# A small binder on RadC, one edit at a time

Our target was the DNA repair protein RadC from Cytobacillus, possibly only one domain of it. The binder was a minibinder of 63 residues. Every structure and every verdict on binding here was computed, and none has been tested in the laboratory.

Target sequence: MKEKTKTQIVFEVVKIKQIVRKKKLKLLEKIDTPAKTASIVRSHIGNDDREVFLIICLNANLKIIAIHRCHVGTVNSVNVSIGDVFKTCLLNNASTFIVAHNHPSCDATPSPEDIDLTRKLIEAGEILNIPLQDHIIVTQIGDYTSIVKEYISPFSRRVNL

Starting binder: MEEDLLRKKRKLFKLFFELKPDIFEGISEEDLEAMAESAVRRMREEGDDSYFDRLRAFLKKAQ

In silico complex, binder last:
């Protein structure tokens, strides 16, 4: 067991903060496309000057029932606690969920770490029976990436890895 | 009912640790238990007897 603070051994634990926004149209709107998801995500975090991670909890009809904002530093599987993501889903009785984050750099291209986190969330969701619908990256200039549709799905676009 | 839940929960818990320990590393046993219990409850509510078959199929693809 490491007993000393060396380099970056202190992991930033994602603390669950419940941010419930009462926007009737968007809170109860069915989320069935990446474009709709990106629009909602951008309204929450698109102009943030730091990377912010969102957990969007959905009911069985794909309607938003909660949006949680997490300050994680760099988005990756070390800084984003998979356990905390699924605790959030459990606390909100989510049937399924979406995650998202912004790139202040204005480049919506996912890093290898973004793709790795997405794969882990997919795997954990299958095991826990709370499936991940997508991982959306937004920027302040209006573009977005759907990681699941563009980098994960075997039947849409090939991932160049 | 409680016995059936407990059996499904134990099986799911073993799958967590045997098949994907790297995903669940650092998650407390208490949290894993709560997640496993929730998954078992959802299987019952949906009438979904095929959960373990879907999980096996998913894990075959991941290998």
């Amino acid at each position: 067991m490491k007993e000393k603070t060396k380099t970056q051994i202190v992991f930033e634990v994602v603390k669950i903060k419940q941010i419930v926004r009462k926007k009737k149209l968007k809170l109860l709107e069915k989320i069935d496309t990446p474009a709709k998801t990106a629009s909602i995500v951008r309204s929450h975090i698109g102009n943030d000057d730091r990377e912010v991670f969102l957990i969007i909890c959905l009911n069985a009809n794909l309607k938003i029932i909660a949006i949680h904002r997490c300050h994680v530093g760099t988005v990756n599987s070390v800084n984003v606690s998979i356990g905390d993501v699924f605790k959030t889903c459990l606390l909100n009785n989510a049937s399924t969920f979406i995650v998202a984050h912004n790139h202040p750099s204005c480049d919506a291209t996912p890093s290898p770490e973004d793709i790795d986190l997405t794969r882990k969330l997919i795997e954990a969701g299958e095991i826990l029976n709370i499936p991940l619908q997508d991982h959306i990256i937004v920027t302040q200039i209006g573009d977005y990436t759907s990681i699941v549709k563009e980098y994960i799905s075997p039947f849409s676009r090939r991932v160049n890895l | 009912m409680e016995e059936d839940l407990l059996r499904k929960k134990r099986k799911l818990f073993k799958l967590f640790f045997e098949l994907k320990p790297d995903i669940f590393e650092g998650i407390s046993e208490e949290d894993l238990e709560a997640m496993a219990e929730s998954a078992v409850r959802r299987m019952r509510e949906e009438g979904d007897d095929s959960y373990f078959d879907r999980l096996r199929a998913f894990l075959k693809k991941a290998q």

## The site

The site on the target was mostly helical. One stretch ran from Ile82 to Leu91, and another from Lys120 to Leu128. Beside them lay a loop with Asn129 and Ile130, and a second polar edge at Asn93, Ala94 and Ser95. So there was grease in the middle (Leu90, Ile127, Leu128), with charge and exposed backbone around it.

The binder brought three helices. Helix 1 and the loop after it faced Ile127 and Leu128, helix 2 lay along Lys87 and Leu90, and helix 3 reached Ile127 and Asn129. Each design below edited the template, meaning the best binder so far.

## Helix 1 and the loop after it

The first design put tyrosine in place of both Phe16 and Phe24. In the template, Phe16 on helix 1 packed against the target's Ile127 and Leu128, while Phe24 in the loop packed against Ala124 and Ile127. With both tyrosines in place, the binder was predicted to underperform the template, which stayed as it was. The model could not settle on a placement, so there were no new contacts to read. Tyrosine's added hydroxyl may have sat poorly against such greasy neighbors.

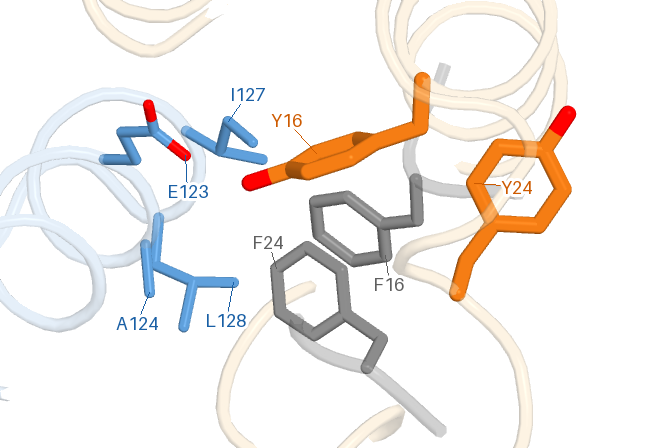
Tyrosine in place of Phe16 and Phe24, laid onto the earlier pose, with the old side chains gray, the new ones orange and the target's Glu123, Ala124, Ile127 and Leu128 blue. These views use one predicted model apiece and draw its polar contacts as dashes; the description keeps to bonds found in a majority of the models.

The next design had four edits: tryptophan in place of Phe16, valine in place of Phe24, asparagine in place of Tyr51 and methionine in place of Arg54. On helix 3, the Tyr51 side chain hydrogen-bonded to the backbone of the target's Ile127 and packed on Asn129, which Arg54 only grazed. Binding was predicted to be reduced, and the template stood. Again no reliable placement emerged. The new side chains differed in size from the old, which may have upset the fit, but four edits together leave no single culprit.

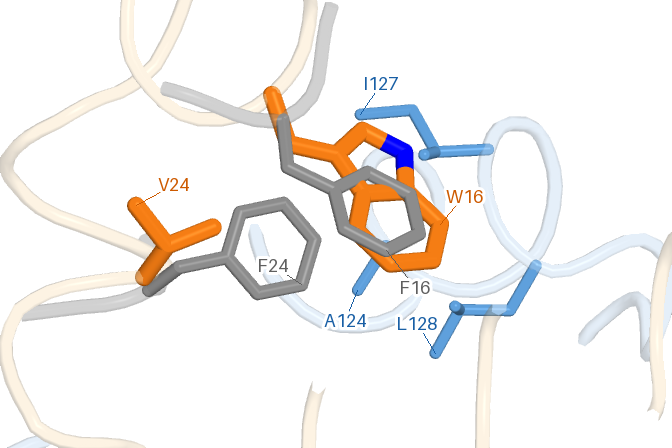
Tryptophan in place of Phe16 and valine in place of Phe24, laid onto the earlier pose, near the target's Ala124, Ile127 and Leu128.

Then came glutamate in place of Leu5, tryptophan in place of Ile23, glutamate in place of Ser50 and glutamine in place of Tyr51. Leu5 and Ser50 touched nothing on the target; Ile23, in the loop, packed on Glu123. The call on this design was favorable, by a large predicted margin, and all four edits entered the template.

Trp23 now packed on the target's Ile82, Lys120, Glu123 and Ala124, with a backbone-to-backbone hydrogen bond to Gly83. The Gln51 side chain hydrogen-bonded to the backbone of both Ile127 and Leu128 and still packed on Asn129. Phe24 moved off Ile127 onto Gly83, and Lys20 lost a salt bridge with Glu123. A broad aromatic at position 23 plausibly covered more surface, though the four edits were never separated.

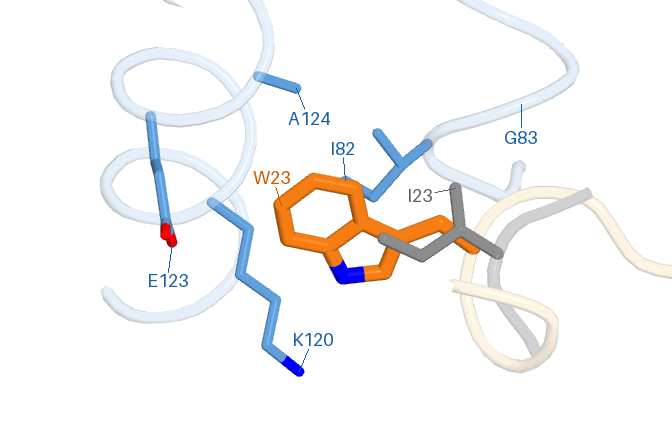
Tryptophan in place of Ile23, with the old binder laid onto the new pose, near the target's Ile82, Gly83, Lys120, Glu123 and Ala124.

## Across all three helices

The following design put methionine in place of Phe16, tyrosine in place of Ala39, tryptophan in place of Arg42 and valine in place of Phe58. On helix 2, the Arg42 side chain hydrogen-bonded to the backbone of the target's Ala94 and Asn129 and packed on Ile130, while Ala39 just brushed Leu90. Phe58 packed on Ile127. The predicted consequence for complex formation was a heavy loss, and the template was kept. No dependable placement came out. Tryptophan cannot match arginine's charge or its several hydrogen bonds, which may be part of the story.

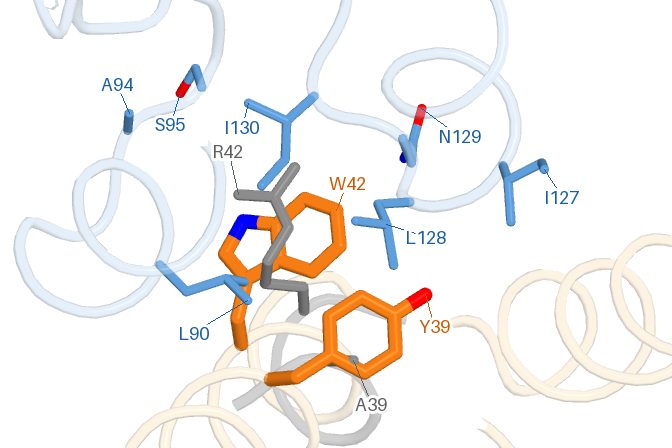
Tryptophan in place of Arg42 and tyrosine in place of Ala39, near the target's Leu90, Ala94, Ser95, Ile127, Leu128, Asn129 and Ile130.

Next, alanine replaced Phe24, glutamate replaced Asp31, asparagine replaced Gln51 and serine replaced Arg54. Asp31 held a salt bridge with the target's Lys87, and Arg54 lightly touched Glu126 and Asn129. The binder was expected to underperform the template, so nothing carried forward. Glu31 kept the salt bridge, and Ser54 packed on Ile127. But Ala24 touched nothing, and Asn51 bonded to Asn129 rather than to the backbone of Ile127 and Leu128. The shorter side chains at 24 and 51 probably reached less of the target.

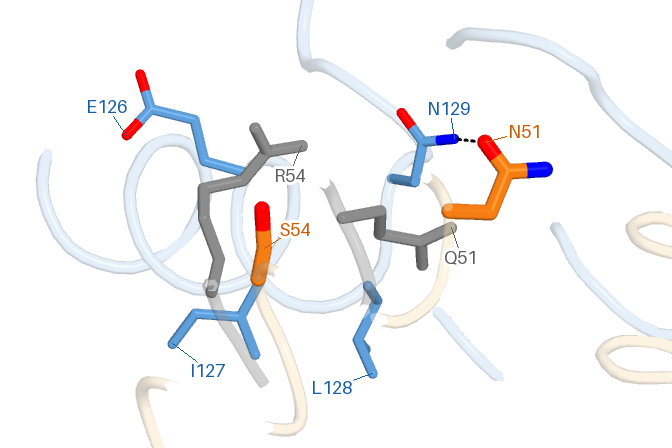
Asparagine in place of Gln51 and serine in place of Arg54, near the target's Glu126, Ile127, Leu128 and Asn129.

Then two edits: tryptophan in place of Phe13, which packed on the target's Leu128 from helix 1, and glutamate in place of Leu55, which lightly touched Ile127 from helix 3. Predicted binding was much reduced, and the template held. Trp13 only skimmed Leu128, and Glu55 lost contact altogether. A charged side chain is a poor match for a greasy neighbor like Ile127, though tryptophan's bulk may have contributed too.

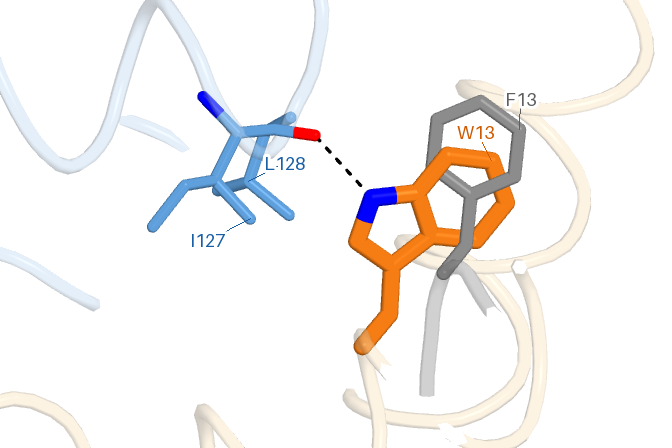
Tryptophan in place of Phe13, with the old binder laid onto the new pose, near the target's Ile127 and Leu128.

A single edit followed: lysine in place of Asp53, a helix 3 residue with no target contact. The call was neutral; predicted binding was about the same, and the edit was not kept. Lys53 also stayed clear of the target. Elsewhere the backbone of Trp23 gained a hydrogen bond to Ser81, and the Arg42 side chain gained one to the backbone of Ser95. A residue away from the interface would be expected to matter little.

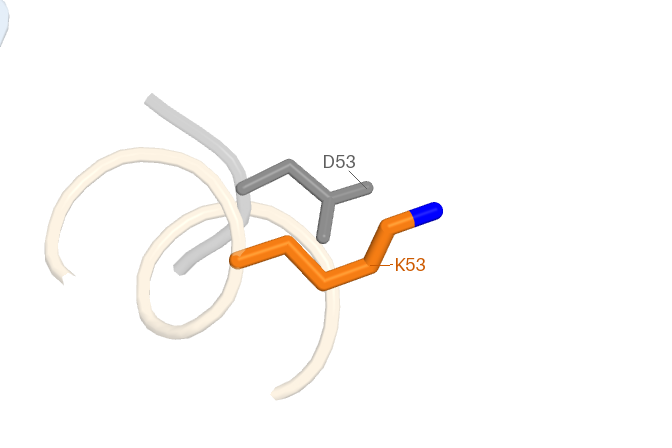
Lysine in place of Asp53, where no target residue is close enough to be drawn.

The next design put tyrosine in place of Trp23, alanine in place of Ser38, threonine in place of Glu46 and alanine in place of Gln51. On helix 2, the Ser38 side chain hydrogen-bonded to the backbone of the target's Leu90 and packed on it, and Glu46 hydrogen-bonded to Asn129. The predicted consequence was a loss, and the template stayed. Tyr23 did rather well, keeping most of tryptophan's contacts and adding a hydrogen bond to Glu123. Ala38 still packed on Leu90. Thr46 touched nothing, and Ala51 only grazed Ile127. Alanine has no polar group to replace glutamine's hydrogen bonds, a likely contributor.

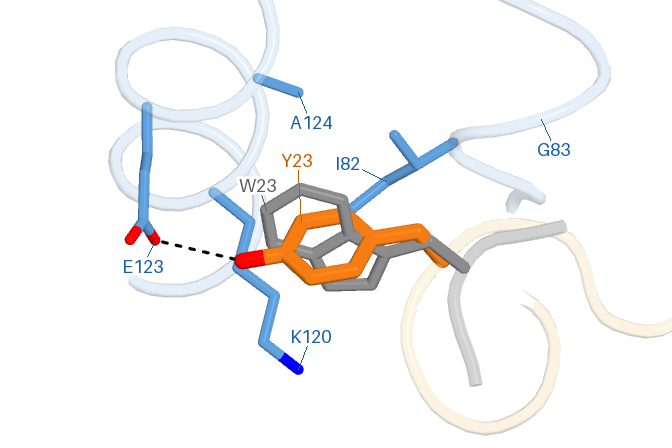
Tyrosine in place of Trp23, near the target's Ile82, Gly83, Lys120, Glu123 and Ala124.

## Helix 2 and helix 3

Now glycine replaced Phe17, proline replaced Glu46, histidine replaced Arg54 and tyrosine replaced Phe58. Phe17 had packed on the target's Leu128. With these in place, the binder was modelled as weaker than the template, which was retained. The whole binder shifted. Tyr58 landed on Asp32, Thr33, Pro34 and Asp134, with hydrogen bonds to Thr37 and Asp134, and His54 packed on Leu62. Phe13 lost Leu128 and Phe16 lost Ile127. Glycine and proline both tend to weaken helices, which may have encouraged the move.

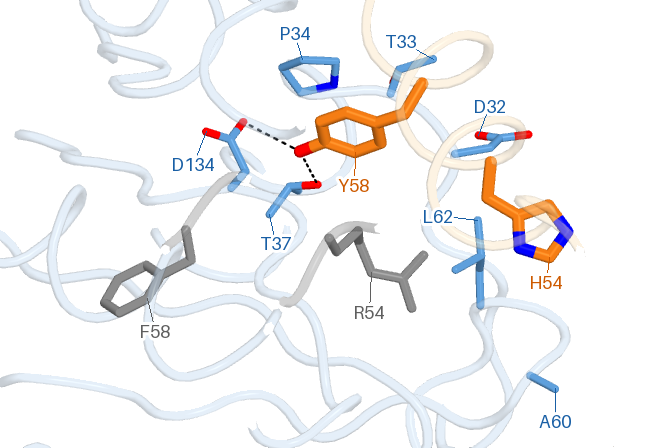
Tyrosine in place of Phe58 and histidine in place of Arg54, with the old binder laid onto the new pose, near the target's Asp32, Thr33, Pro34, Thr37, Ala60, Leu62 and Asp134.

Two edits came next: glutamine in place of Phe24, which packed on the target's Gly83, and glutamate in place of Arg42, with its hydrogen bonds to the backbone of Ala94 and Asn129. The call was strongly unfavorable in the predictions, and neither edit was kept. The model found no trustworthy placement. Glutamate reverses arginine's charge, a plausible cause, but the polar glutamine came along with it.

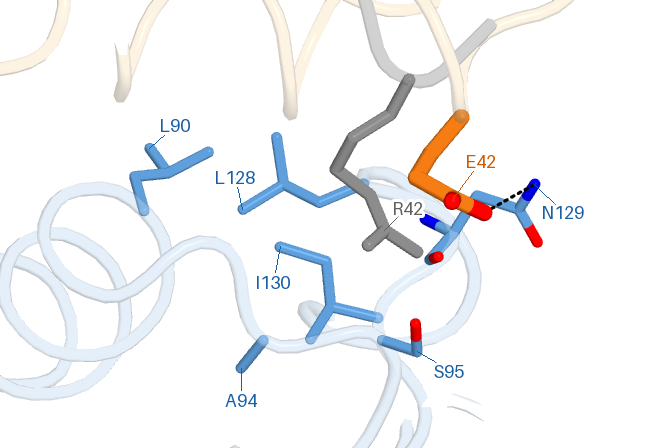
Glutamate in place of Arg42, near the target's Leu90, Ala94, Ser95, Leu128, Asn129 and Ile130.

The next design paired alanine in place of Ser38, which bonded to and packed on the target's Leu90, with lysine in place of the contact-free Asp53. Predicted binding improved, and both edits joined the template. Ala38 kept its packing on Leu90 but gave up the hydrogen bond, while Arg54 gained one with Asn129. Since the lysine alone had made little difference, the alanine probably mattered more; a small nonpolar side chain suits leucine.

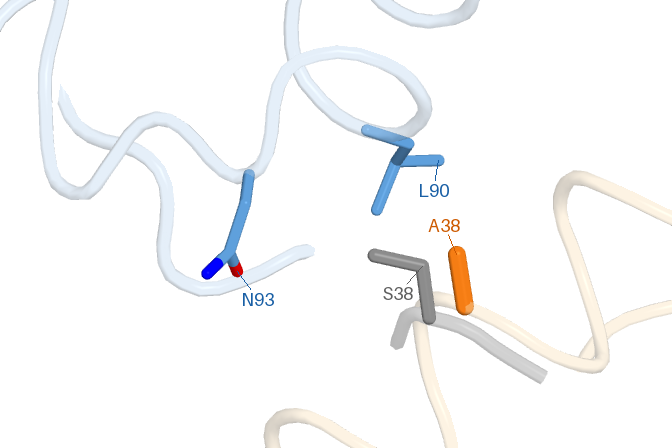
Alanine in place of Ser38, near the target's Leu90 and Asn93.

Then leucine in place of Phe52, alone. Phe52 sat on helix 3 without touching the target. The predicted consequence was a gain, and leucine was carried forward. Leu52 made no contact either. Next door, the Gln51 side chain picked up a hydrogen bond to the backbone of Ile127, but the contacts do not really explain the improvement.

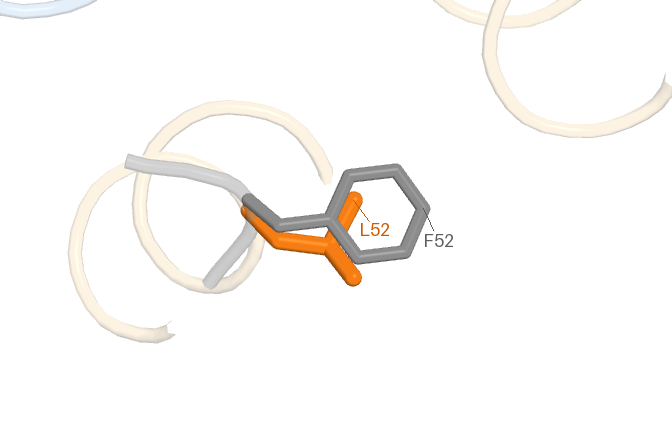
Leucine in place of Phe52, where no target residue is close enough to be drawn.

Another single edit put leucine in place of Gln51, whose side chain bonded to the backbone of the target's Ile127 and Leu128 and packed on Asn129. The binder was predicted to fall far below the template, which was unchanged. Leu51 packed on Leu128 and made no hydrogen bonds. Here the edit stood alone, so the loss belongs to it, and the missing hydrogen bonds are the likeliest reason.

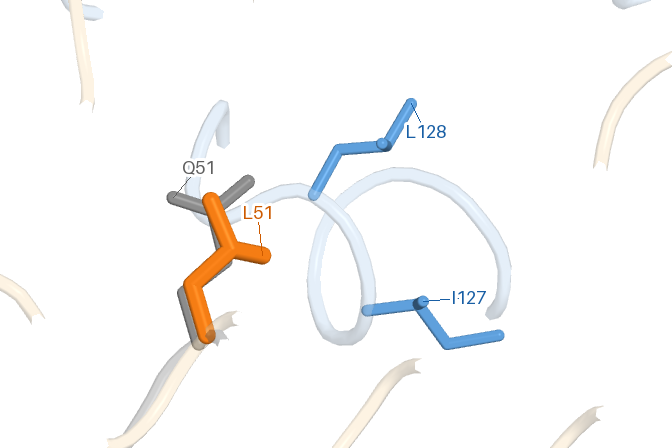
Leucine in place of Gln51, with the old binder laid onto the new pose, near the target's Ile127 and Leu128.

## The loop beside Gly83 and Lys87

Phenylalanine then replaced Ile27, a loop residue on the target's Gly83, and glutamate replaced Ala34, which brushed Leu91 from helix 2. The call was unfavorable in the predictions, and the template stood. Phe27 actually touched more, adding Asp84 and Lys87, and Glu34 packed on Leu91. But Asp31 lost its packing on Lys87, and Gln51 lost its bond to the backbone of Ile127. The larger ring may have crowded its neighbors.

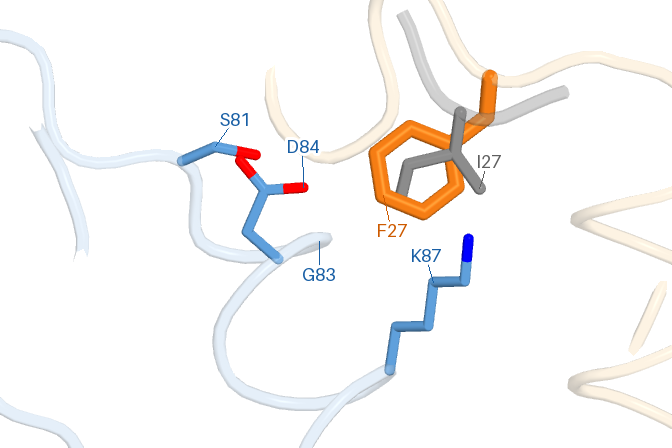
Phenylalanine in place of Ile27, near the target's Ser81, Gly83, Asp84 and Lys87.

The same phenylalanine in place of Ile27 returned, now with serine in place of Lys14, a helix 1 residue that touched nothing. Predicted binding was far weaker, and neither edit was kept. Phe27 made the same wider contacts, and Gln51 again lost its bond to the backbone of Ile127. Extra bulk at 27 apparently did not pay for itself, though serine's share is unknown.

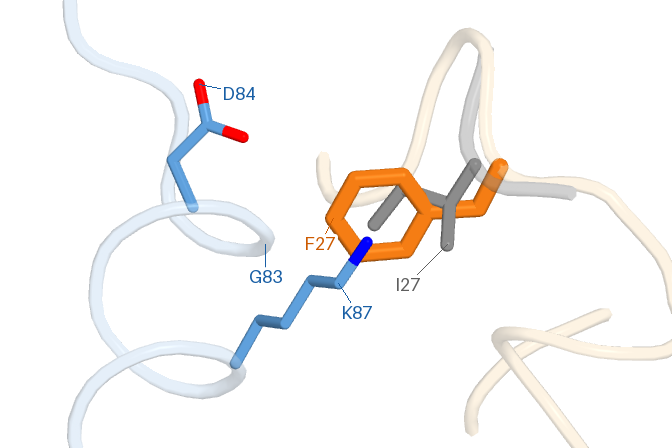
Phenylalanine in place of Ile27, with the old binder laid onto the new pose, near the target's Gly83, Asp84 and Lys87.

Next, isoleucine replaced Trp23, restoring the starting residue there, and histidine replaced Asp48, which hydrogen-bonded to the target's Asn129. The predicted consequence was a large loss, and the template remained. Ile23 kept the backbone bond to Gly83 but packed only on Ile82. His48 held its hydrogen bond and packed on Asn129 as well. The smaller, non-aromatic side chain at 23 probably left too much uncovered.

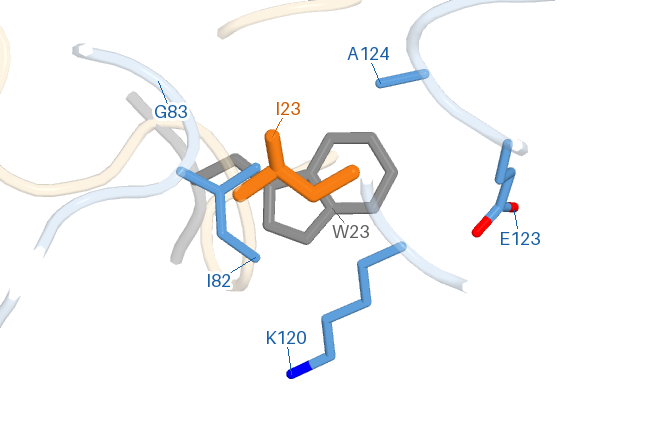
Isoleucine in place of Trp23, near the target's Ile82, Gly83, Lys120, Glu123 and Ala124.

## The Asn129 edge and the loop again

Tryptophan then replaced Gln51, and tyrosine replaced Leu55, which lightly touched the target's Ile127. With both in place, the binder was predicted to trail the template badly, and neither was kept. Trp51 only skimmed Ile127 and Leu128, and Tyr55 did no better than leucine. Tryptophan is bulky and made none of glutamine's hydrogen bonds, the probable trouble.

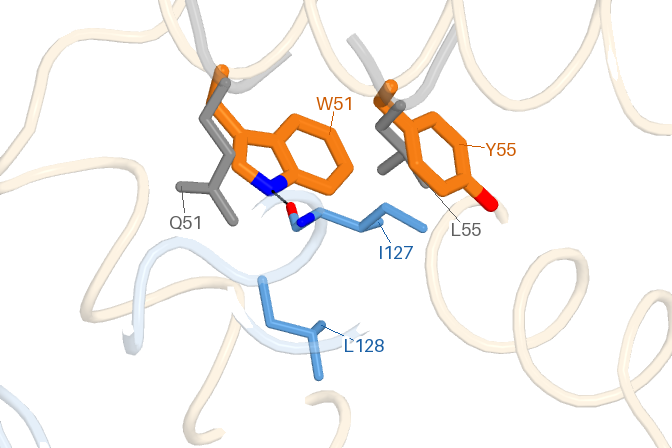
Tryptophan in place of Gln51 and tyrosine in place of Leu55, with the old binder laid onto the new pose, near the target's Ile127 and Leu128.

The following design put aspartate in place of Glu2, which touched nothing, and threonine in place of Glu46, which hydrogen-bonded to the target's Asn129. The call was favorable in the predictions, and both edits entered the template. Thr46 merely grazed Asn129, while Arg42 now packed on Ser95. A hydrogen bond was lost and the design still rose, so the contacts offer no clear explanation.

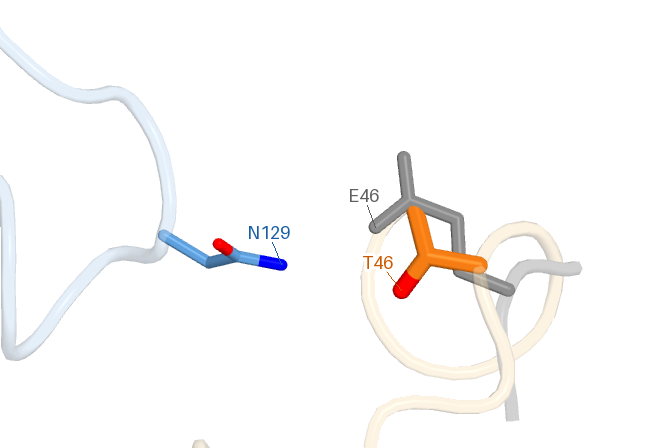
Threonine in place of Glu46, near the target's Asn129.

Then aspartate replaced Trp23, with its broad contacts on Ile82, Lys120, Glu123 and Ala124, and tyrosine replaced Leu55, now packed on Ile127. Predicted binding dropped sharply, and the template was kept. No credible placement appeared. Aspartate is small and negative, and the target's Glu123 is negative too, so both lost surface and repulsion may have played a part.

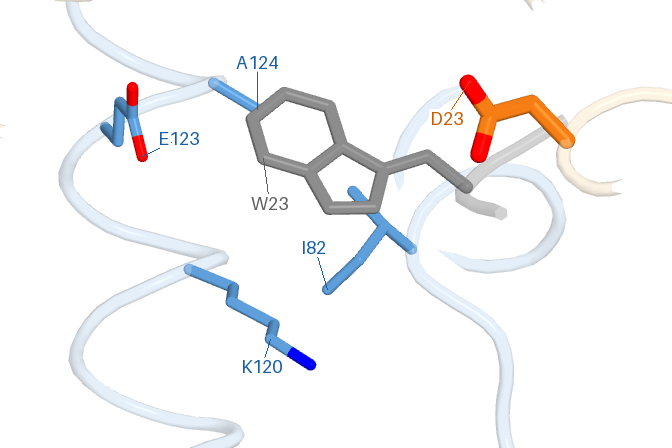
Aspartate in place of Trp23, laid onto the earlier pose, near the target's Ile82, Lys120, Glu123 and Ala124.

That left the template with threonine at 46 and aspartate at 2 as the overall best, predicted to be far better than the start. It also carried Glu5, Trp23, Ala38, Glu50, Gln51, Leu52 and Lys53.

Final binder: MDEDELRKKRKLFKLFFELKPDWFEGISEEDLEAMAEAAVRRMRETGDDEQLKRLRAFLKKAQ

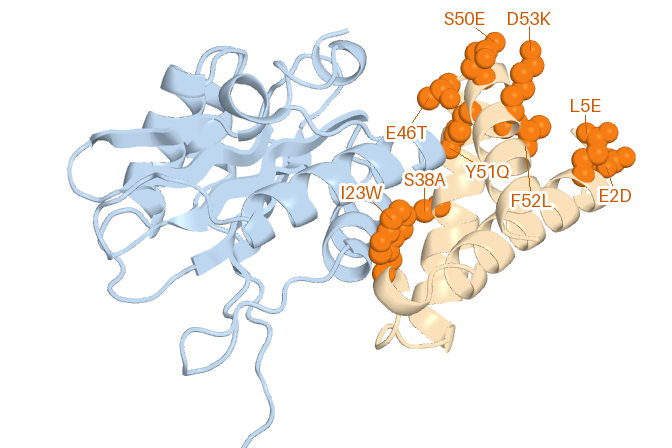
The whole final complex, with the target pale blue, the binder pale orange and the side chains that differ from the start shown as orange spheres.

## What this target wants from a binder

The predictions favor a broad aromatic at binder position 23, lying over the target's Ile82, Lys120, Glu123 and Ala124. Tryptophan held that place; tyrosine, isoleucine and aspartate all sat in weaker designs, though never alone.

Position 51 wants a side chain that can hydrogen-bond to the backbone of Ile127 and Leu128. Glutamine did, and leucine alone was costly. Asparagine, alanine and tryptophan also fared badly, in company.

Position 42 favors arginine, for the exposed backbone around Ala94, Ser95 and Asn129. Both designs that removed it fell far, each with other edits.

Phenylalanine looks best kept at 13, 16, 24 and 58, and leucine at 55, since every design that changed them lost. Those edits always came in groups, so the evidence is suggestive. At 31, an acid can pair with Lys87.

Small is enough at 38, where alanine rests on Leu90, and isoleucine seems preferable to phenylalanine at 27. Threonine at 46 appeared in both a weaker and a stronger design, so Glu46's hydrogen bond looks dispensable. Leucine at 52 helped without touching the target, a reminder that contacts do not tell everything.

What to avoid, on these predictions, is charge against the Ile127 grease, the loss of hydrogen bonds at 51, and bulk added merely to touch more.